Client: What chemical problem does this site on the BspA family leucine-rich repeat surface protein pose for an antibody Fv?

Consultant: It mixes greasy isoleucine and leucine side chains with acids, lysines and amides, across loops and a helical stretch. A binder has to cover the nonpolar parts without leaving buried polar groups unpartnered. Every structure and effect here is computed by modelling, and none is measured.

Client: The target sequence is: MKQIIVENKQHLLELLKDENLDLLSLDISKLDDLSEVFKGSKRKNFSGIGTWDTSNVKNMREMFAYAEHFNENIND

The starting Fv, numbered sequentially along each chain, is: VH: EVKLVESGEGLVKPGGSLKLSCAASGFTFSDYDMSWVRQTPEKRLDWVAYINPKGTKKYYADTVKGRFTISRDNARNTLYLQMSSLKSEDTAMYYCTRTDSSVNGGYLGVWGTGTTVTVSS VL: DIVMTQSQKFMSTSVGDRVSVTCKASQNVYKYLAWYQQKSGQSPKVVIYSASTRYSGVPDRFTGSGSGTDFTLTISNVQSEDLAEYFCHQLYIVPYTFGGGTKLEIK

Predicted structure:
């Protein structure tokens, strides 16, 4: 499976401008800050986000704030 | 003076094994993703393998998957490439590279001096 | 895999000329493209990243342009020290593939 290695939060924000980008393709394991990355997102499909390696993440504040279609299990 | 120095050059027969090392200095090694890139005798550059700063994520080119293992020892500032089941098409100059980040993604900002692997019967 | 194609393997030019090295990606790599310069007997060195950002210390006669699938490295006022091979490289998605290289000769 091909992976997009995300280098930093700004890189992630640029990639997420494509609201159809397959979230399974994103390796965010280097990131420590996911705050607001989907804030106000119009994205309709959040499939795959539950597989993200968030072990380095220290800040998820408002990650999904106002993301009207968000409906995924993110326990992992 | 950021520096990457590879070692472990060798002449091996097909099917053989070899382990390459890359000594890093002048920067906080554990903060950076690293890759191996090789240059064939025809001068083509092939990305070989990637490892993240903690060593928990590794990616390989299909041509080496299952035969090569990238690893790192952050306490010793050293990157490794364990090569097995070597083939003639693995003959190349092997470079250790550091991925540098910008607001728009990564690039290979530091390259080592290279070490030669020759696979010949 | 994203195939990166540099259709010109060799280019000849003269000191003072403008030369353009092209690179085509088989699919959209957005702006996640770098250019490397390799002089004979040396390791590659980055000259352009993110399609158009010049690496520190690179002369401003080097410019990168393009996005998506079509990219160009332009060297204006070519100097003798620009004799090298130039490679494009996509860093959008692994495997991070390189172009085949373009060797610039100065006559």
């Amino acid at each position: 499976m091909k992976q997009i290695i995300v280098e930093n939060k700004q890189h992630l924000l640029e990639l997420l401008k494509d609201e159809n980008l397959d979230l399974l393709s994103l390796d965010i394991s280097k990131l420590d800050d996911l705050s607001e990355v989907f804030k106000g997102s119009k994205r309709k499909n959040f499939s795959g986000i539950g597989t993200w390696d968030t072990s380095n993440v220290k800040n998820m504040r408002e990650m999904f704030a106002y993301a009207e279609h968000f409906n995924e299990n993110i326990n992992d | 003076e950021v520096k990457l120095v590879e070692s472990g050059e060798g002449l091996v027969k097909p099917g053989g094994s070899l382990k390459l090392s890359c000594a890093a200095s002048g920067f906080t090694f554990s903060d950076y993703d690293m890759s191996w890139v090789r240059q064939t005798p025809e001068k083509r550059l092939d990305w070989v393998a990637y490892i993240n700063p903690k060593g928990t994520k590794k990616y390989y080119a299909d041509t080496v998957k299952g035969r090569f293992t990238i690893s790192r020892d952050n306490a010793r500032n050293t990157l490794y490439l364990q090569m097995s089941s070597l083939k003639s098409e693995d003959t190349a100059m092997y470079y250790c590279t550091r991925t540098d980040s910008s607001v728009n993604g990564g690039y290979l900002g530091v390259w080592g001096t290279g070490t030669t692997v020759t696979v010949s019967s | 895999d994203i195939v990166m194609t540099q259709s010109q393997k060799f280019m000849s030019t003269s000191v003072g000329d403008r030369v353009s090295v092209t690179c085509k990606a088989s699919q959209n790599v957005y702006k996640y493209l770098a250019w490397y310069q390799q002089k004979s007997g040396q390791s590659p060195k980055v000259v352009i990243y993110s399609a158009s950002t010049r690496y520190s210390g690179v002369p401003d006669r080097f410019t990168g342009s393009g996005s998506g699938t079509d990219f160009t490295l332009t060297i204006s006022n070519v100097q003798s020290e620009d004799l090298a091979e130039y490679f494009c490289h996509q860093l959008y998605i692994v495997p991070y593939t390189f172009g085949g290289g373009t060797k610039l000769e100065i006559k």

Does light Tyr96→Glu tend to improve or spoil binding?

Consultant: This CDR-L3 tyrosine rests against target Ile5. The mutation is predicted to spoil binding. Glutamate finds no steady partner, and although light Tyr30 gains a hydrogen bond to target Asp18, that apparently cannot repay the lost nonpolar contact.

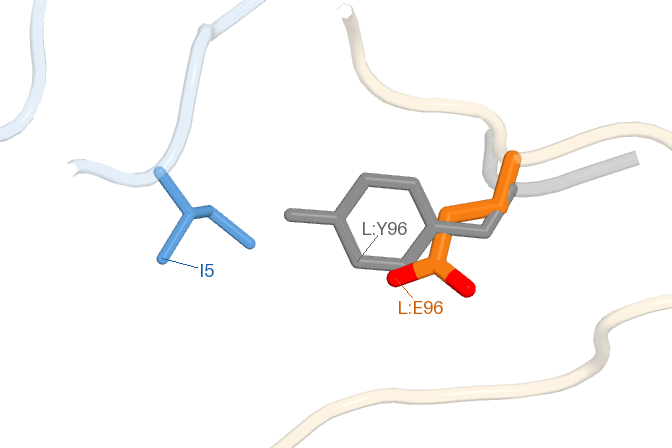
Light Tyr96→Glu near target Ile5, with the old side chain gray, the new one orange and target residues blue. In every panel, a dashed line is a polar contact in that particular model; some don't hold up in repeat predictions, and the text doesn't count them.

Client: Up, down or flat after heavy Gly106→Pro?

Consultant: This CDR-H3 glycine only grazes target Glu7. The prediction is flat. Proline sits against Glu7, but heavy Ser101 loses its hydrogen bond to that residue and light Tyr32 leaves target Leu15, so gains and losses may cancel.

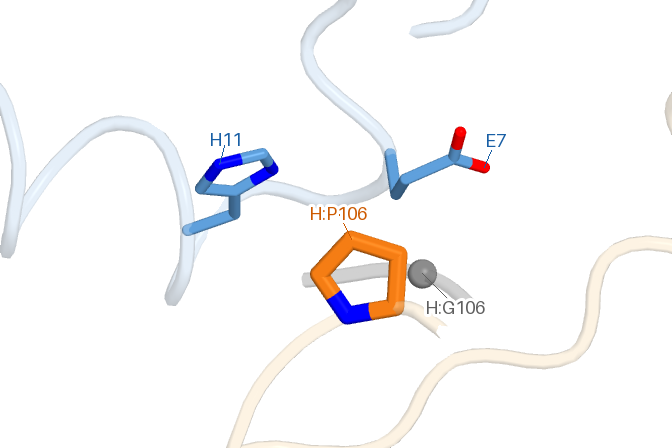
Heavy Gly106→Pro with target Glu7 and His11.

Client: Would dropping heavy Tyr59→Gln from the panel mean missing a better binder?

Consultant: This CDR-H2 tyrosine lies against target Gln3 and Ile5 and hydrogen-bonds to target Asp27. No, predicted binding declines steeply, and the mutant has no trustworthy pose. Glutamine can hydrogen-bond, but probably cannot replace the ring's broad surface and reach.

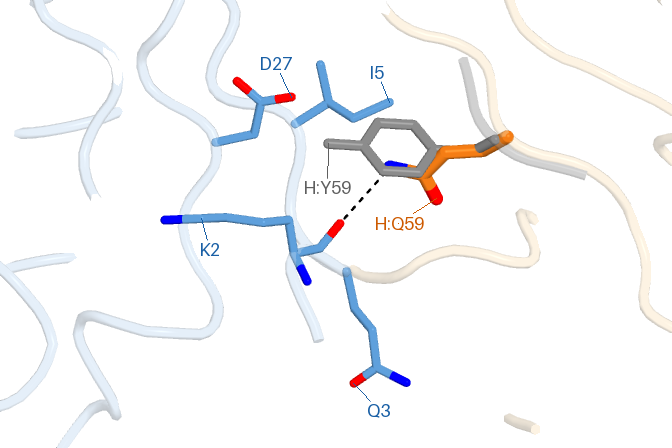
Heavy Tyr59→Gln with target Lys2, Gln3, Ile5 and Asp27.

Client: Is heavy Asn52→Lys a better binder than the incumbent?

Consultant: The asparagine, in CDR-H2, just brushes target Ser29. The mutant is predicted to be far poorer, with no reliable placement. A long cation may be crowded here or repelled by target Lys30.

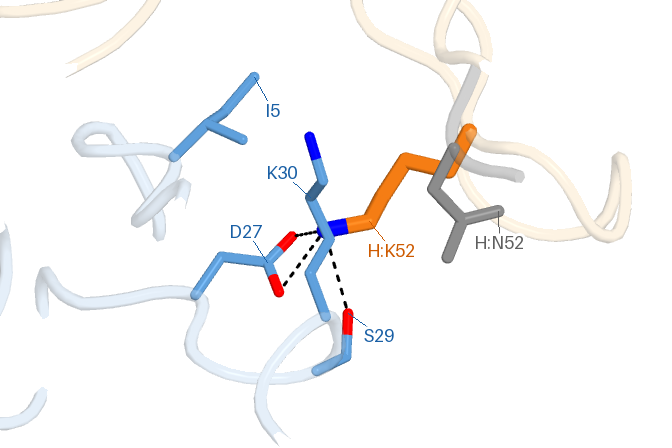
Heavy Asn52→Lys with target Ile5, Asp27, Ser29 and Lys30.

Client: Would heavy Asn52→Asp disrupt binding?

Consultant: It replaces the same light touch on target Ser29, and modelled binding looks undisturbed. Aspartate makes no lasting contact. Heavy Lys57 gains a salt bridge to target Asp53, while light Asp1 loses its own to target Lys2. Keeping asparagine's size may be enough here.

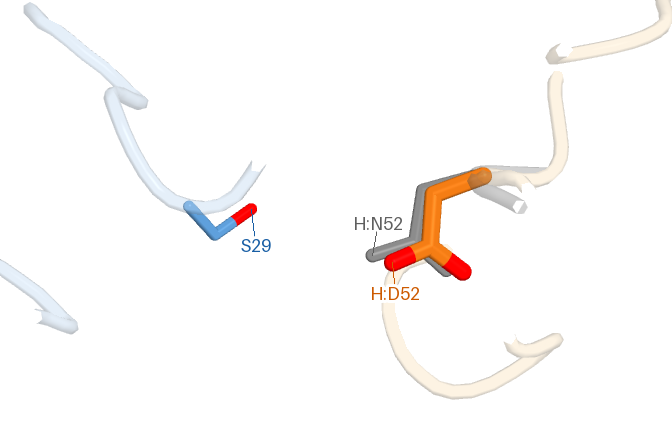
Heavy Asn52→Asp with target Ser29.

Client: Does heavy Asn104→Pro tend to help or harm?

Consultant: This CDR-H3 asparagine hardly reaches target Glu14. The mutation is predicted to help, and the mutant becomes the incumbent. Proline nestles against Gln10, His11 and Glu14 on the target helix, while heavy Ser101 gains hydrogen bonds to target Asn8 and Lys30. Some other contacts go, but the ring plausibly both fills space and stiffens the loop in a useful shape.

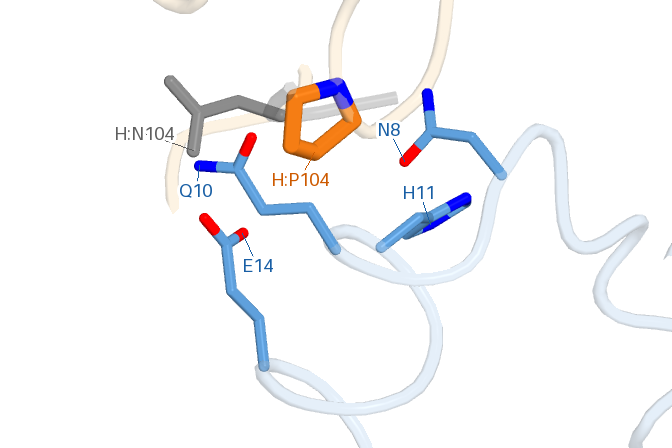
Heavy Asn104→Pro with target Asn8, Gln10, His11 and Glu14.

Client: With that proline carried forward, is light Val94→Gly up, down or flat?

Consultant: This CDR-L3 valine touches target Ile5 and forms a backbone-to-backbone hydrogen bond with target Gln3. Predicted binding is sharply down, leaving no credible pose. Glycine removes the nonpolar side chain and probably loosens the backbone that makes the bond.

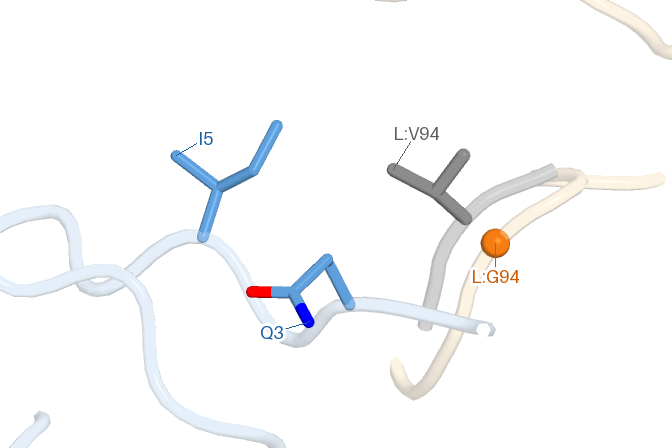
Light Val94→Gly, laid onto the earlier design's pose, with target Gln3 and Ile5.

Client: Would I miss a better binder by skipping light Tyr32→His?

Consultant: In the incumbent, this CDR-L1 tyrosine leans on target His11 and hydrogen-bonds to target Glu14. No, binding is expected to decline. Histidine only skims both, and light Lys31 loses its salt bridge to Glu14. The smaller ring seems too short for the job.

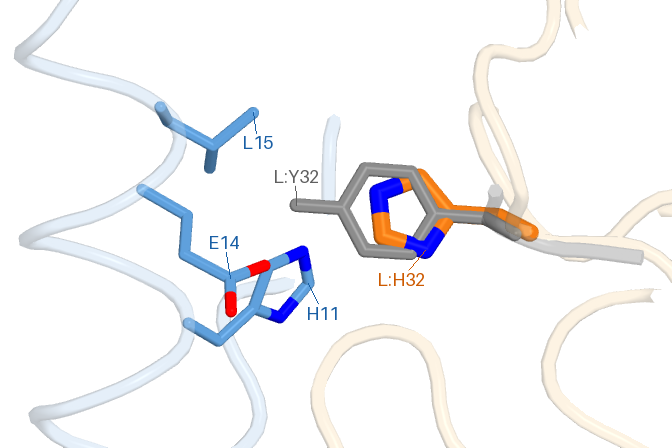
Light Tyr32→His with target His11, Glu14 and Leu15.

Client: How does light Tyr96→Gln compare with the incumbent?

Consultant: The tyrosine still covers target Ile5. The mutant is a far poorer binder in the predictions. Glutamine holds no steady contact, and CDR-H3 loses hydrogen bonds to target Asn8 and Lys30. A neutral amide apparently offers nothing in exchange for the ring.

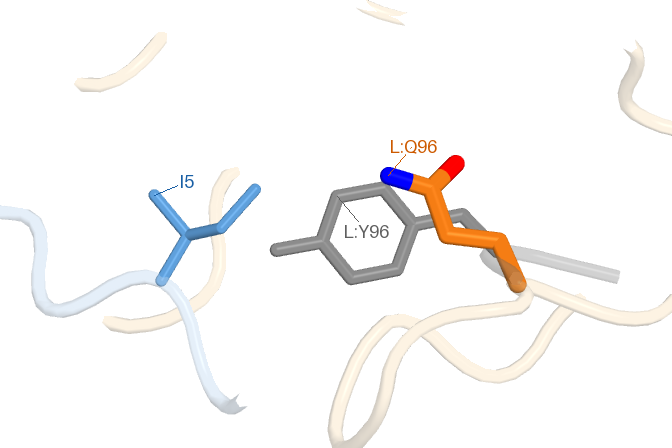
Light Tyr96→Gln with target Ile5.

Client: Would heavy Lys57→Arg disturb binding?

Consultant: This CDR-H2 lysine lies along target Ser29 and Asp53. No, predicted binding holds steady. Arginine settles against target Asp27 instead, suggesting that either long cation suits this acid-flanked spot.

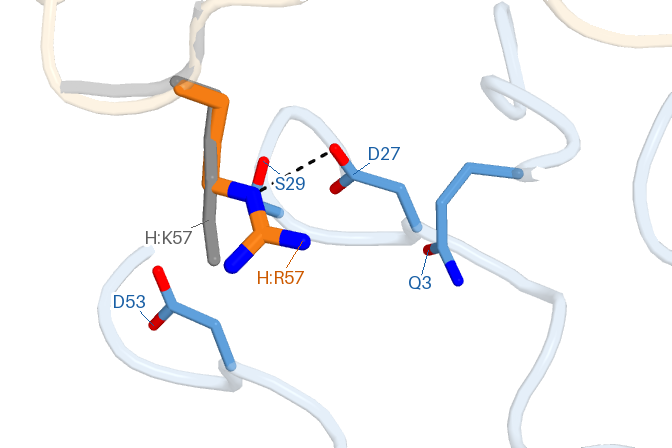
Heavy Lys57→Arg with target Gln3, Asp27, Ser29 and Asp53.

Client: Does heavy Lys57→Phe tend to improve matters or spoil them?

Consultant: Starting again from lysine beside target Ser29 and Asp53, it is predicted to spoil binding. Phenylalanine scarcely meets target Asp27, and heavy Tyr59 loses its hold on Asp27 and target Gln3. A rigid, uncharged ring probably fits these polar surroundings badly and unsettles its neighbour.

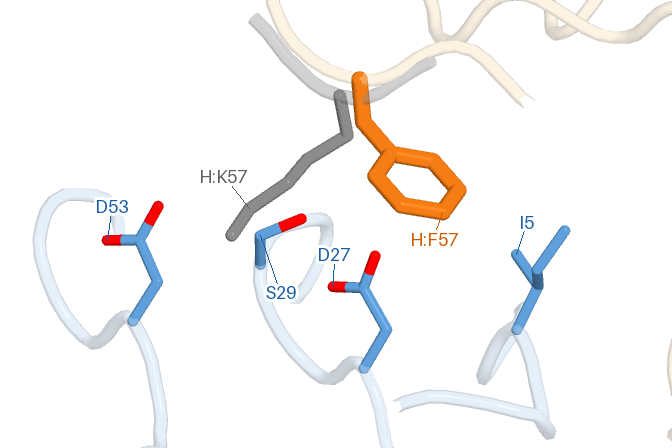
Heavy Lys57→Phe with target Ile5, Asp27, Ser29 and Asp53.

Client: Heavy Gly106→Asn: up, down or flat?

Consultant: The glycine makes only glancing contact with target Glu7. Computed binding is flat. Asparagine hydrogen-bonds to Glu7, but other CDR-H3 bonds to target Asn8 and Lys30 disappear. As with proline here, a new contact seems to be paid for elsewhere.

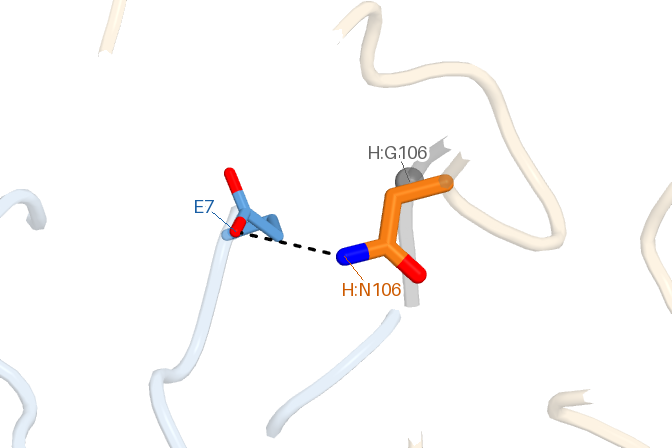
Heavy Gly106→Asn with target Glu7.

Client: Would leaving out light Tyr96→Lys cost me a better binder?

Consultant: The tyrosine's contact with target Ile5 is again at stake. Yes, keep it: it is predicted to bind better and becomes the incumbent, with heavy Pro104 retained. Lysine forms a salt bridge with target Glu7, which neither glutamate nor glutamine can do. That likely outweighs the lost ring, and may also ease the repulsion between Glu7 and nearby heavy Asp33.

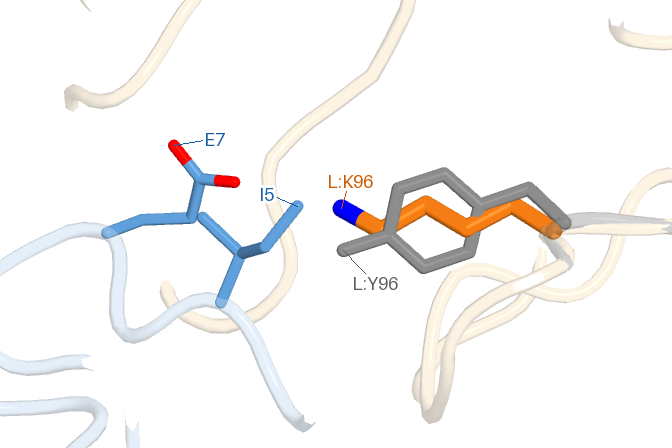
Light Tyr96→Lys with target Ile5 and Glu7.

Client: Does heavy Gly105→Thr outperform this incumbent?

Consultant: This CDR-H3 glycine hydrogen-bonds to target His11 through its backbone. No, the mutant is modelled as a far poorer binder. Threonine loses that bond and only brushes target Glu7, while heavy Ser101 loses its bonds to target Asn8 and Lys30. A branched side chain may not fit the turn that glycine allows.

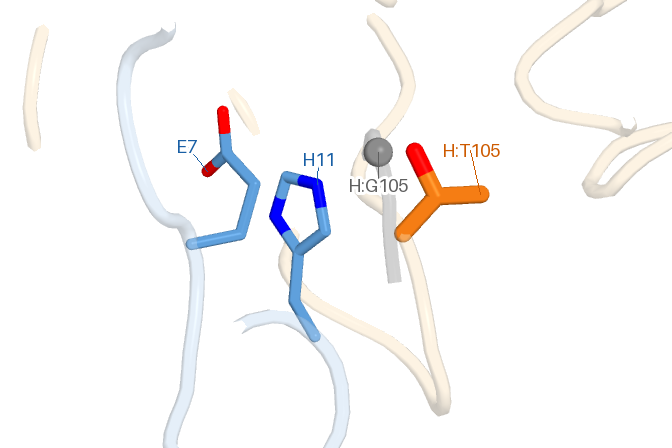
Heavy Gly105→Thr with target Glu7 and His11.

Client: Would heavy Tyr50→Ser disrupt binding?

Consultant: This CDR-H2 tyrosine presses on target Ile5. Yes, predicted binding is severely disrupted. Serine keeps no target contact, heavy Pro53 leaves target Lys30, and heavy Tyr59 leaves target Gln3. The ring probably both covers Ile5 and supports the surrounding interface.

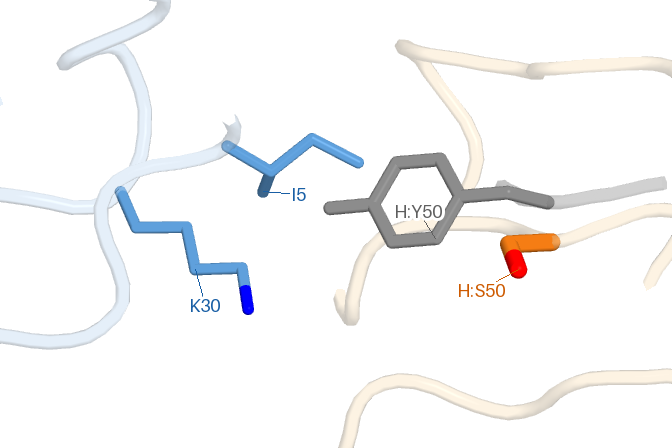
Heavy Tyr50→Ser with target Ile5 and Lys30.

Client: Which way does heavy Val103→Asn tend to push binding?

Consultant: The backbone of this CDR-H3 valine hydrogen-bonds to target Asn8. The mutation is predicted to spoil binding badly. Asparagine rests against target Gln10 instead, and heavy Ser101 loses its bonds to Asn8 and target Lys30. Valine may help shape the loop, but heavy Gly106→Asn sheds similar bonds at no predicted cost, so the contacts don't fully explain the drop.

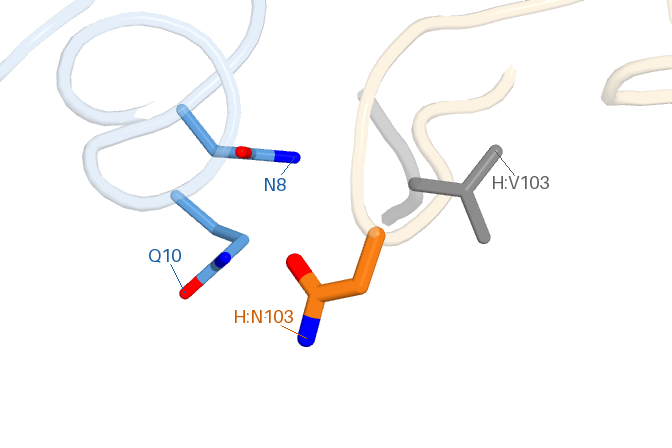
Heavy Val103→Asn with target Asn8 and Gln10.

Client: And heavy Tyr50→Asp: up, down or flat?

Consultant: It replaces the same ring against target Ile5, and the prediction is far down. Aspartate hardly reaches Ile5, and the neighbouring contacts with target Lys30 and Gln3 go as they do with serine. Small polar side chains, charged or not, seem unable to fill this space.

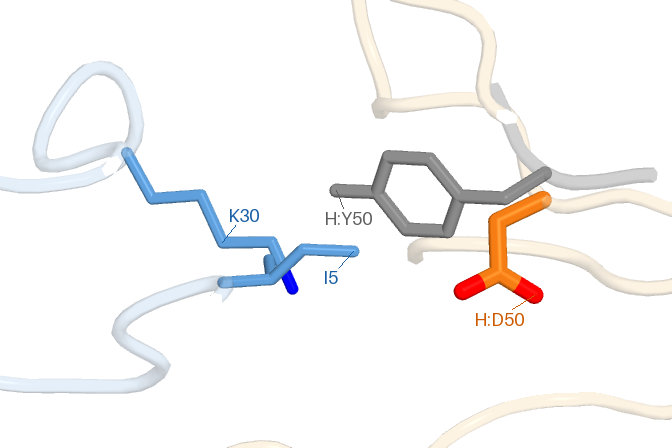
Heavy Tyr50→Asp with target Ile5 and Lys30.

Client: Which design comes out best overall?

Consultant: Heavy Asn104→Pro + light Tyr96→Lys. It is predicted to bind far better than the start, though the modelled interface is only moderately confident.

Its sequence is: VH: EVKLVESGEGLVKPGGSLKLSCAASGFTFSDYDMSWVRQTPEKRLDWVAYINPKGTKKYYADTVKGRFTISRDNARNTLYLQMSSLKSEDTAMYYCTRTDSSVPGGYLGVWGTGTTVTVSS VL: DIVMTQSQKFMSTSVGDRVSVTCKASQNVYKYLAWYQQKSGQSPKVVIYSASTRYSGVPDRFTGSGSGTDFTLTISNVQSEDLAEYFCHQLYIVPKTFGGGTKLEIK

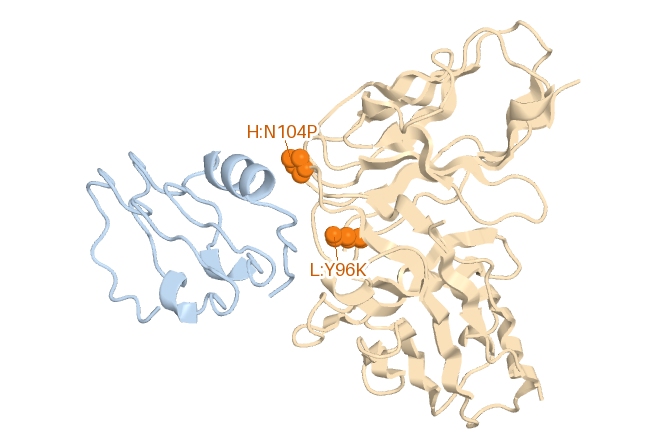
The whole final complex, with the target pale blue, the binder pale orange and side chains that differ from the start as orange spheres.

Client: What does this target want from a binder?

Consultant: The predictions favor nonpolar cover around target Ile5, from tyrosines at heavy 50 and 59 and valine at light 94, with hydrogen bonds to target Asp27 and Gln3 alongside. They favor lysine at light 96 to pair with target Glu7. Against the target helix, they favor valine, proline and glycine at heavy 103 to 105, and tyrosine at light 32 to reach Glu14.

There is latitude at heavy 106, where glycine, proline and asparagine are comparable, at heavy 57 for lysine or arginine, and at heavy 52 for asparagine or aspartate.

The predictions argue against shrinking the side chains around target Ile5, or trading light Tyr96 for glutamate or glutamine. They also disfavor lysine at heavy 52, phenylalanine at heavy 57, asparagine at heavy 103, threonine at heavy 105 and histidine at light 32.